Designing a nanobody against ribosomal protein uS8

The surface this nanobody covers is built mostly from strands and loops, and it mixes hydrophobic, aromatic and charged side chains. It belongs to the target, small ribosomal subunit protein uS8 from Campylobacter fetus subsp. fetus. All structures and binding effects here are computed, not measured in a laboratory.

Target sequence: MINDLISDGLTRIRNASMRRLDTTKLLHSNVVEATLKILANKSYIESYNVVEEGNKKFINVVLKYDERGRSVINELKRVSKPGRRVYQGRDEIKRFKNGYGTIIVSTSKGVLSNDEAHKAGVGGEVLCTVW

Starting nanobody: QVQLQESGGGLVQPGGSLTLSCAASGYGVESLMTGWFRQAPGKENEGVAAITTSGGDTTYADSVKGRFTISRDNAKDTVYLRMNSLKPEDTAIYYCASLSVDYEEERLRTYWGQGTQVTVSS

Predicted complex (target, then binder):
């Protein structure tokens, strides 16, 4: 039983990256897709696309590796979980200079990176961090 | 709550070396990342170096790359910044910061130390 599709998706990405696979398949949700859009925009994954297999939607994720074949993702951490939600307020969101990772936040304006949430003047639920 | 205590600042000649320490103490939080920031007179606060709690990933500002090394000792909950080949432009107040999840407040917070002065002059 999967109660947290974000956590499940992050785990699949982590495991596939550790195994140096070219792709991995995630269960679809709008929040998972929006999270992957940020990961792609920040170059943590190469790309993703939504596919249908029978009655179900999946997301095919193309993983990214550096010139030495190592994953470009060093750490991928679920922060807010069912039963233990974690929030960041509008005034608490700060942009770290020099790109110290990415905080992905679910806000009233959608799923945004910490940089985007800061510019939009919104806070929200901290979904995950990626390095 | 997390408390950060910096140490190791001081006066040093150009070309010299200095090691800063940031000792963390607290309860009910999970640290995700610790970094060093600095603010020189008349300049904006700038990130210098950061290290994940796992110690597996480090990041440096271009201005310090190759001269500074960040490391962590998880047994002591302490992060170090080894600064070599110091230049007058490295003169600043250096702050330690920790990005942490506070489980009781259900918040992601940045905790800051009080800062330690580093002065590089002949």
């Amino acid at each position: 039983m999967i109660n947290d599709l974000i956590s499940d998706g992050l785990t699949r990405i982590r495991n596939a990256s550790m195994r140096r696979l070219d792709t991995t398949k995630l269960l679809h949700s709008n929040v998972v897709e929006a999270t992957l859009k940020i990961l792609a925009n920040k170059s943590y994954i190469e790309s993703y696309n939504v596919v249908e297999e029978g009655n179900k939607k999946f997301i095919n994720v193309v993983l990214k590796y550096d010139e030495r074949g190592r994953s470009v993702i060093n750490e991928l951490k679920r922060v807010s979980k069912p039963g233990r939600r974690v929030y960041q307020g509008r005034d608490e969101i700060k942009r770290f200079k020099n790109g110290y990772g990415t905080i992905i936040v679910s806000t009233s304006k959608g799923v945004l990176s910490n940089d985007e949430a800061h510019k939009a003047g919104v806070g929200g639920e901290v979904l995950c961090t990626v390095w | 709550q997390v408390q950060l205590q910096e140490s190791g600042g001081g006066l040093v000649q150009p070309g010299g070396s200095l090691t800063l320490s940031c000792a963390a103490s607290g309860y009910g939080v999970e640290s995700l990342m610790t970094g060093w920031f600095r603010q020189a007179p008349g300049k904006e606060n700038e990130g210098v170096a950061a290290i994940t709690t796992s110690g597996g990933d480090t990041t440096y500002a271009d201005s310090v790359k190759g001269r500074f090394t960040i490391s962590r000792d998880n047994a002591k909950d302490t992060v170090y910044l080894r600064m070599n080949s110091l230049k007058p432009e490295d003169t600043a107040i250096y702050y330690c910061a920790s990005l942490s999840v506070d489980y009781e407040e259900e918040r992601l917070r940045t905790y800051w130390g009080q800062g330690t002065q580093v002065t590089v002059s002949s």

Numbering is sequential along each chain and follows no antibody scheme. Replacements are always in the nanobody, whose binding loops are CDR1, CDR2 and CDR3, and the partners they touch belong to the target. Each trial modifies the incumbent, the best design so far, and is compared with it.

What happens with Val101Ala and Leu108Pro, both in CDR3? Val101 rests against the target's Val86, while Leu108 pairs its backbone with Tyr87 and nestles against Gln88, Ile103 and Val126. Predicted binding is far weaker, and no reliable docked arrangement emerges. Alanine offers less hydrophobic surface and proline cannot donate a backbone hydrogen bond, so either could be responsible.

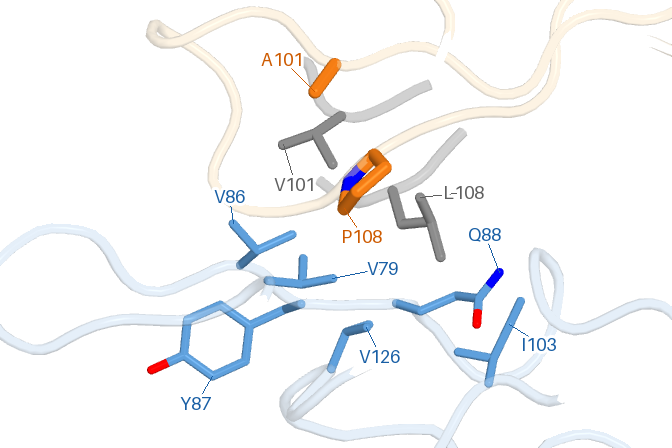
Val101Ala and Leu108Pro laid onto the earlier pose near target Val86, Tyr87 and Ile103, with old side chains gray, new ones orange and target residues blue. In every panel, a dashed line is a polar contact in that particular model; the text counts only contacts that most of the models share.

How do Glu106Gln and Thr110Tyr fare in CDR3? Glu106 pairs its backbone with the target's Tyr87, and Thr110 grazes Phe96. The pair comes out ahead in the prediction and enters the incumbent. Gln106 keeps the pairing and adds a hydrogen bond to the Arg85 backbone, while Tyr110 reaches Lys94. Either addition may outweigh the framework hydrogen bonds lost at Tyr100.

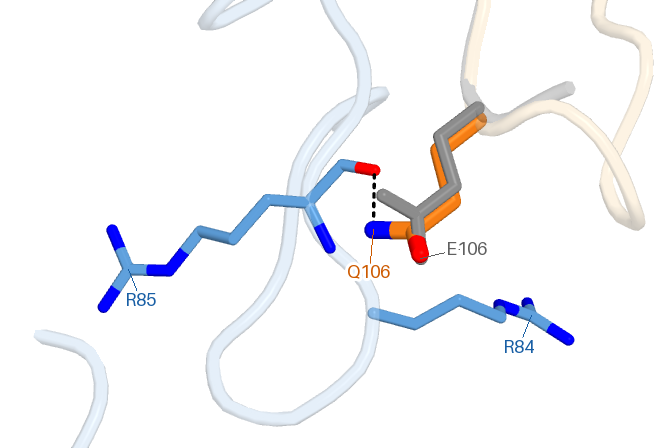
Glu106Gln beside target Arg84 and Arg85.

What follows from Leu32His in CDR1 and Asp57Ala in CDR2? Leu32 lies against the target's Lys77, and Asp57 hydrogen-bonds to Asn74. Predicted affinity is about the same, so the incumbent stays. Both new residues still touch those partners, and the nanobody's Thr52 and Ser54 gain hydrogen bonds to Glu75, perhaps offsetting the one lost.

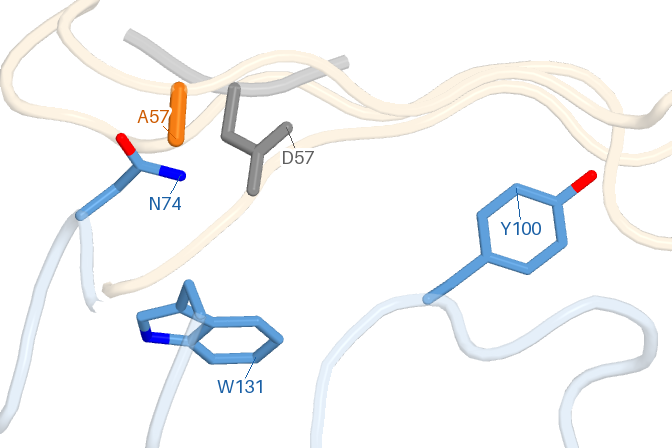
Asp57Ala with target Asn74, Tyr100 and Trp131.

What do Ala50Phe and Thr58Leu do in CDR2? Ala50 touches the target's Tyr100, whereas Thr58 has no lasting partner. The pair is predicted to be tolerated, without gain, and is not kept. Phe50 meets Tyr100 but the nanobody's Met33 loses it, so one contact may simply substitute for another. Leu58 remains unengaged.

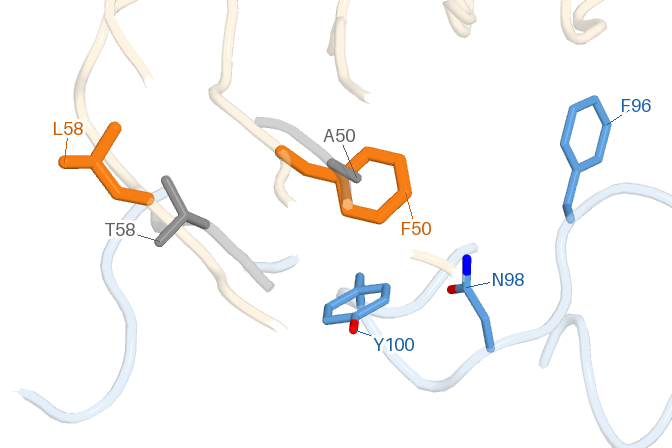
Ala50Phe and Thr58Leu with target Phe96, Asn98 and Tyr100.

And Asp57Ser in CDR2 with Val101Ile in CDR3? The old residues hydrogen-bond to the target's Asn74 and touch Val86, respectively. This variant is a better predicted binder and becomes the incumbent. Ile101 spans Val79 and Val86, Ser57 makes only light contact, and the nanobody's Thr52 and Ser54 bond to Glu75. Those bonds also appeared with Ala57 without a gain, which hints that isoleucine's extra reach matters, though it is not tested alone.

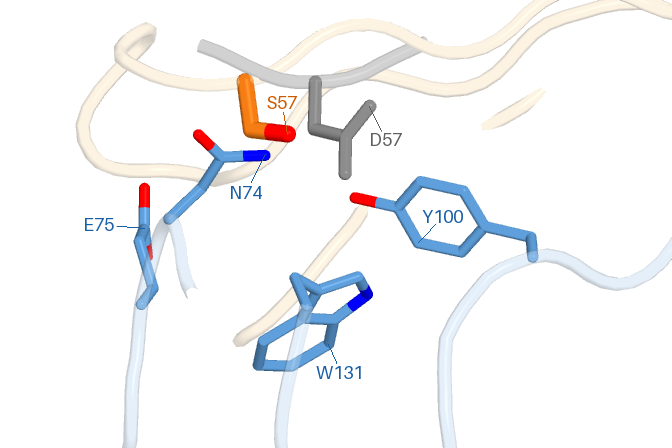
Asp57Ser among target Asn74, Glu75, Tyr100 and Trp131.

What does Leu108His do on its own? Leu108 makes backbone hydrogen bonds to the target's Tyr87 and Gln88 and sits against Ile103 and Val126. The variant comes out far behind in the prediction. Histidine keeps these contacts, although CDR2 loses its hold on Glu75. A polar ring probably suits this hydrophobic patch poorly, even when the partners are unchanged.

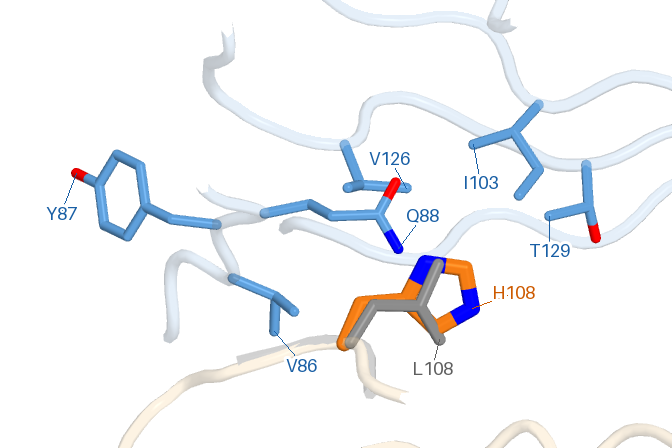
Leu108His with target Tyr87, Gln88, Ile103 and Val126.

How does Tyr110Leu compare? Tyr110 leans on the target's Lys94 and Phe96. Predicted binding is essentially unchanged, and tyrosine stays. Leucine retains only Phe96, suggesting that the Lys94 contact contributes little.

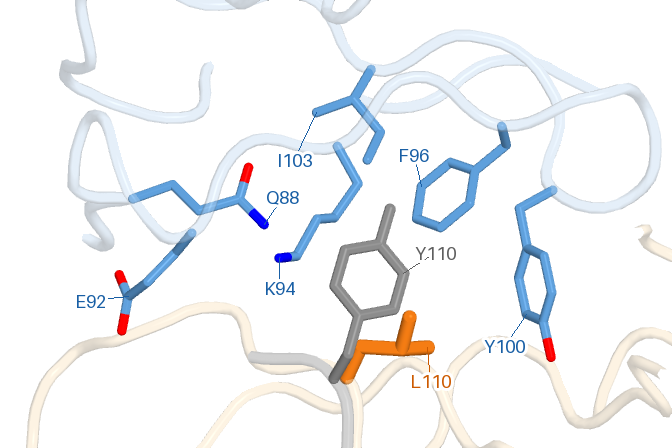
Tyr110Leu near target Lys94 and Phe96.

What comes of Ser57Phe with Leu108Lys? Ser57 brushes the target's Asn74, Glu75 and Trp131, and Leu108 occupies the Ile103 and Val126 patch. The combination is predicted to be severely damaging and cannot be placed on the target with confidence. A charge on that hydrophobic patch is a likely cause, though phenylalanine's bulk may contribute.

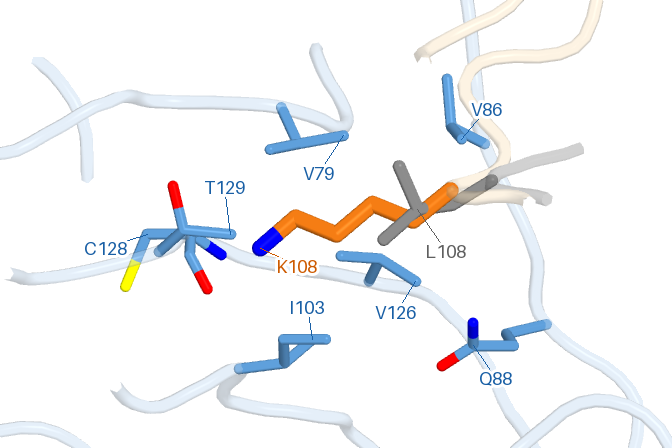
Leu108Lys laid onto the earlier pose near target Gln88, Ile103 and Val126.

What about Leu32Tyr in CDR1 and Thr59Tyr in CDR2? Leu32 contacts the target's Lys77, and Thr59 contacts Tyr100. Predicted affinity is lower, and the pair is dropped. Yet Tyr32 adds Val79, while Tyr59 adds Trp131 and Asn98, including a hydrogen bond to the latter's backbone. These contacts do not explain the loss.

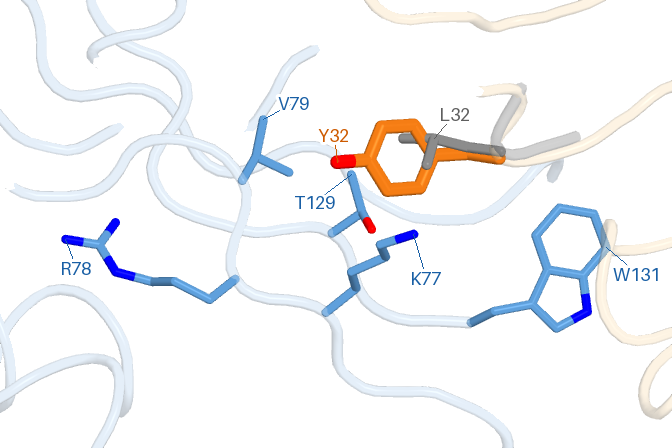
Leu32Tyr near target Lys77 and Val79.

How does Tyr110Arg affect the interface? The tyrosine touches the target's Lys94 and Phe96. The design comes out level in the prediction, leaving the incumbent in place. Arginine only skims Phe96, so, as with leucine, the aromatic ring appears dispensable.

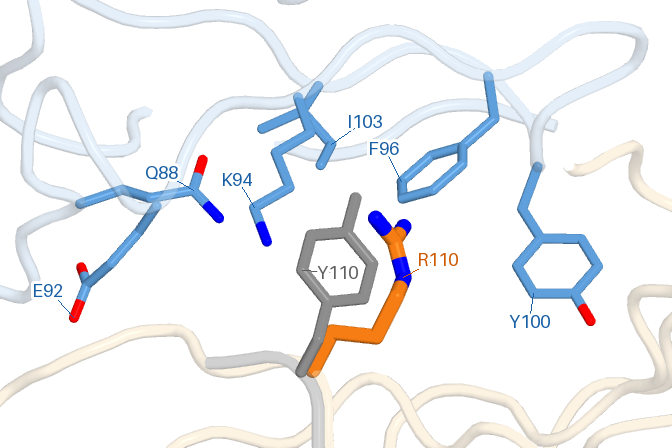
Tyr110Arg near target Glu92, Lys94 and Phe96.

What results from Glu30Met in CDR1 and Ser54Thr in CDR2? Glu30 forms a salt bridge with the target's Lys77, and Ser54 hydrogen-bonds to Glu75. Predicted affinity holds roughly steady, and neither is adopted. Both interactions fade to glancing contact, suggesting that these polar links add little, perhaps because water competes for them.

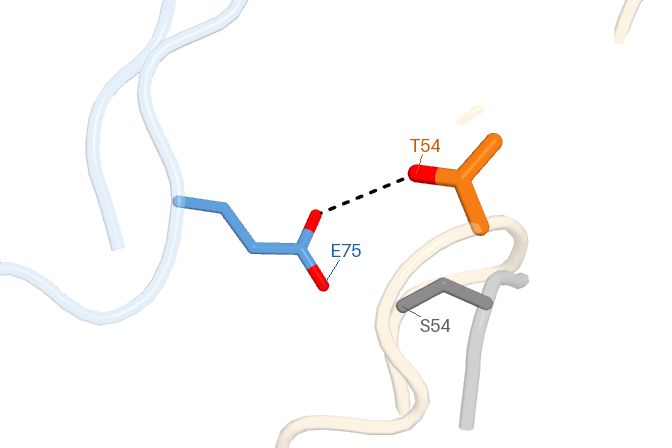
Ser54Thr beside target Glu75.

Where do Glu30Asp and Leu108Pro lead? Glu30 pairs with the target's Lys77, while Leu108 binds the strand at Tyr87 and Gln88. The variant is a much poorer predicted binder, with no trustworthy model of the complex. Since losing the Glu30 salt bridge was tolerated, proline's disruption of backbone pairing is the likelier cause.

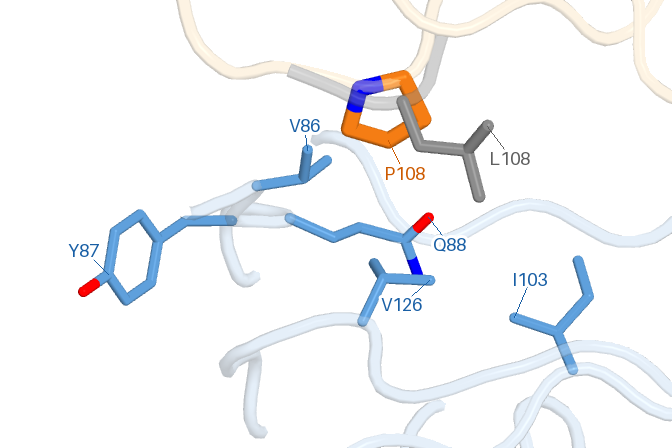
Leu108Pro with target Tyr87, Gln88, Ile103 and Val126.

What is the effect of Arg107Gln in CDR3? Arg107 lies along the target's Tyr87 and forms a salt bridge with Glu92. The replacement is predicted to be neutral and is set aside. Glutamine keeps Tyr87, but this salt bridge and that of the nanobody's Arg109 both vanish. They may matter little, or a new bond from the Tyr110 backbone to Glu92 may compensate.

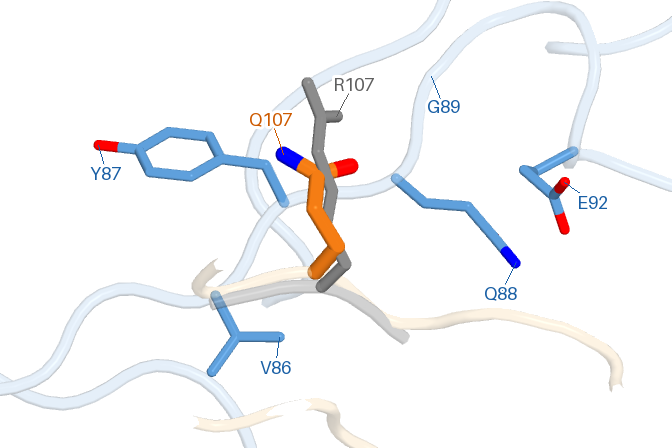
Arg107Gln beside target Tyr87 and Glu92.

How does Met33Arg fare in CDR1? Met33 rests against the target's Phe96 and Trp131. The replacement is predicted to be advantageous and joins the incumbent. Arg33 stays against Trp131 and hydrogen-bonds to Thr129 and the Tyr100 backbone, although CDR2 loses its bonds to Glu75. Arginine probably fits because its long stem covers the ring while its tip donates bonds that methionine cannot.

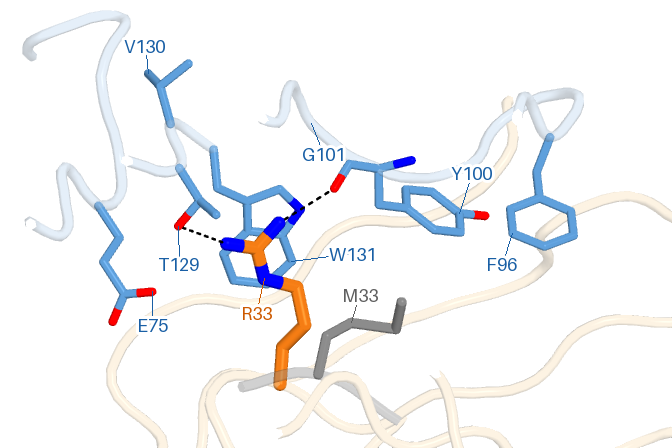
Met33Arg among target Phe96, Tyr100, Thr129 and Trp131.

What happens with Ile101Trp? Ile101 bridges the target's Val79 and Val86. Predicted affinity is far lower, and the modelled placement becomes unreliable. A site that accepts valine and isoleucine probably lacks room for tryptophan's rigid double ring.

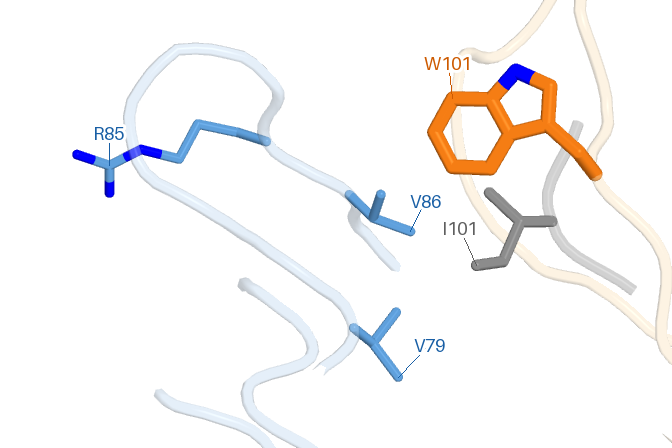
Ile101Trp laid onto the earlier pose near target Val79, Arg85 and Val86.

And Thr58Trp in CDR2? Thr58 has no consistent contact with the target. This design comes out behind in the prediction. Trp58 just reaches Trp131, while the nanobody's Phe37, Glu44 and Glu46 lose contacts with Gly99 or Lys97. Leucine was tolerated here in an earlier pair, so the larger ring may be shifting the framework's fit.

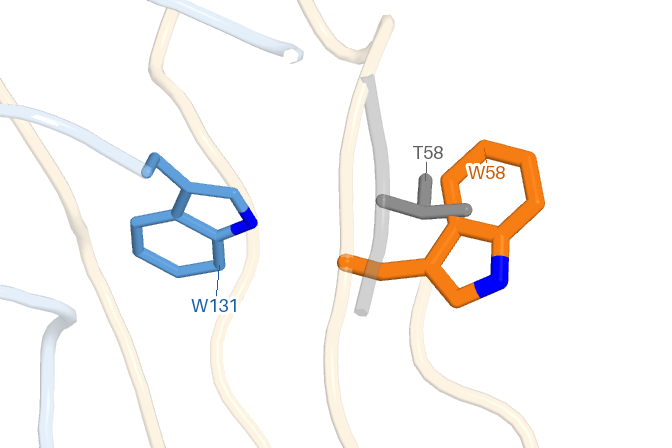
Thr58Trp near target Trp131.

What do Leu32Glu in CDR1 and Leu99Val in CDR3 bring? Leu32 touches the target's Lys77, and Leu99 touches Ile103. Predicted binding is much weaker, so the incumbent stands. Glu32 gains a salt bridge to Lys77, but Val99 loses Ile103 and merely grazes Tyr100, and framework contacts with Lys97 and Gly99 disappear. The shorter valine may leave a hydrophobic gap, though the two effects cannot be separated.

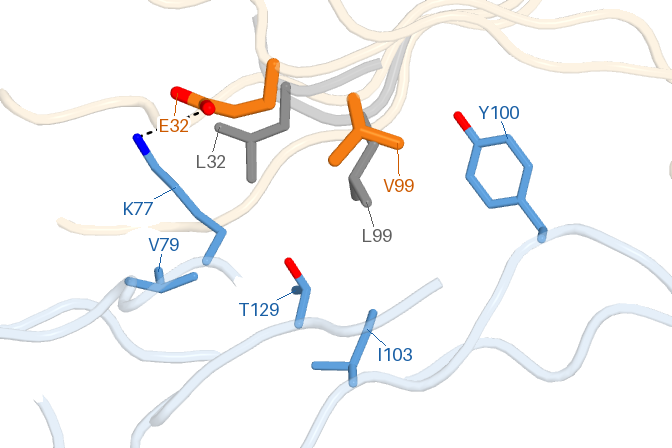
Leu32Glu and Leu99Val with target Lys77, Tyr100 and Ile103.

The best design overall carries Met33Arg, Asp57Ser, Val101Ile, Glu106Gln and Thr110Tyr. Its interface is confidently modelled, and its predicted binding is far stronger than that of the starting nanobody.

Final nanobody: QVQLQESGGGLVQPGGSLTLSCAASGYGVESLRTGWFRQAPGKENEGVAAITTSGGSTTYADSVKGRFTISRDNAKDTVYLRMNSLKPEDTAIYYCASLSIDYEEQRLRYYWGQGTQVTVSS

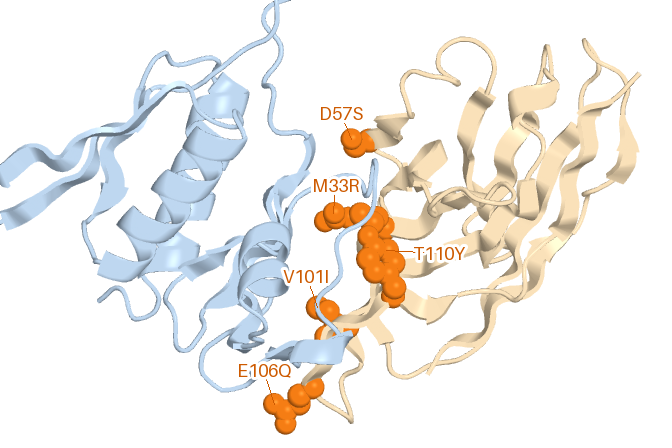
The final complex, with the target pale blue, the nanobody pale orange and side chains that differ from the start as orange spheres.

The predictions favor a CDR3 that pairs its backbone with the target's Tyr87 and covers the nearby hydrophobic surface with medium-sized aliphatic side chains. That means Leu108 against Ile103 and Val126, Ile101 across Val79 and Val86, and probably Leu99 against Ile103. They also favor arginine at nanobody position 33, bonding to the target's Thr129 and Tyr100 backbone beside Trp131. Gln106 and a small residue at nanobody position 57 belong to favored pairs, with their individual shares unknown. The framework completes the interface along the target's loop from Phe96 to Tyr100.

Nanobody positions 30, 54, 107 and 110 appear permissive, and salt bridges to the target's Lys77 and Glu92 seem optional. The predictions argue against tryptophan at nanobody positions 58 and 101, against shortening Leu99 together with placing glutamate at 32, and above all against proline or a polar or charged side chain in place of Leu108.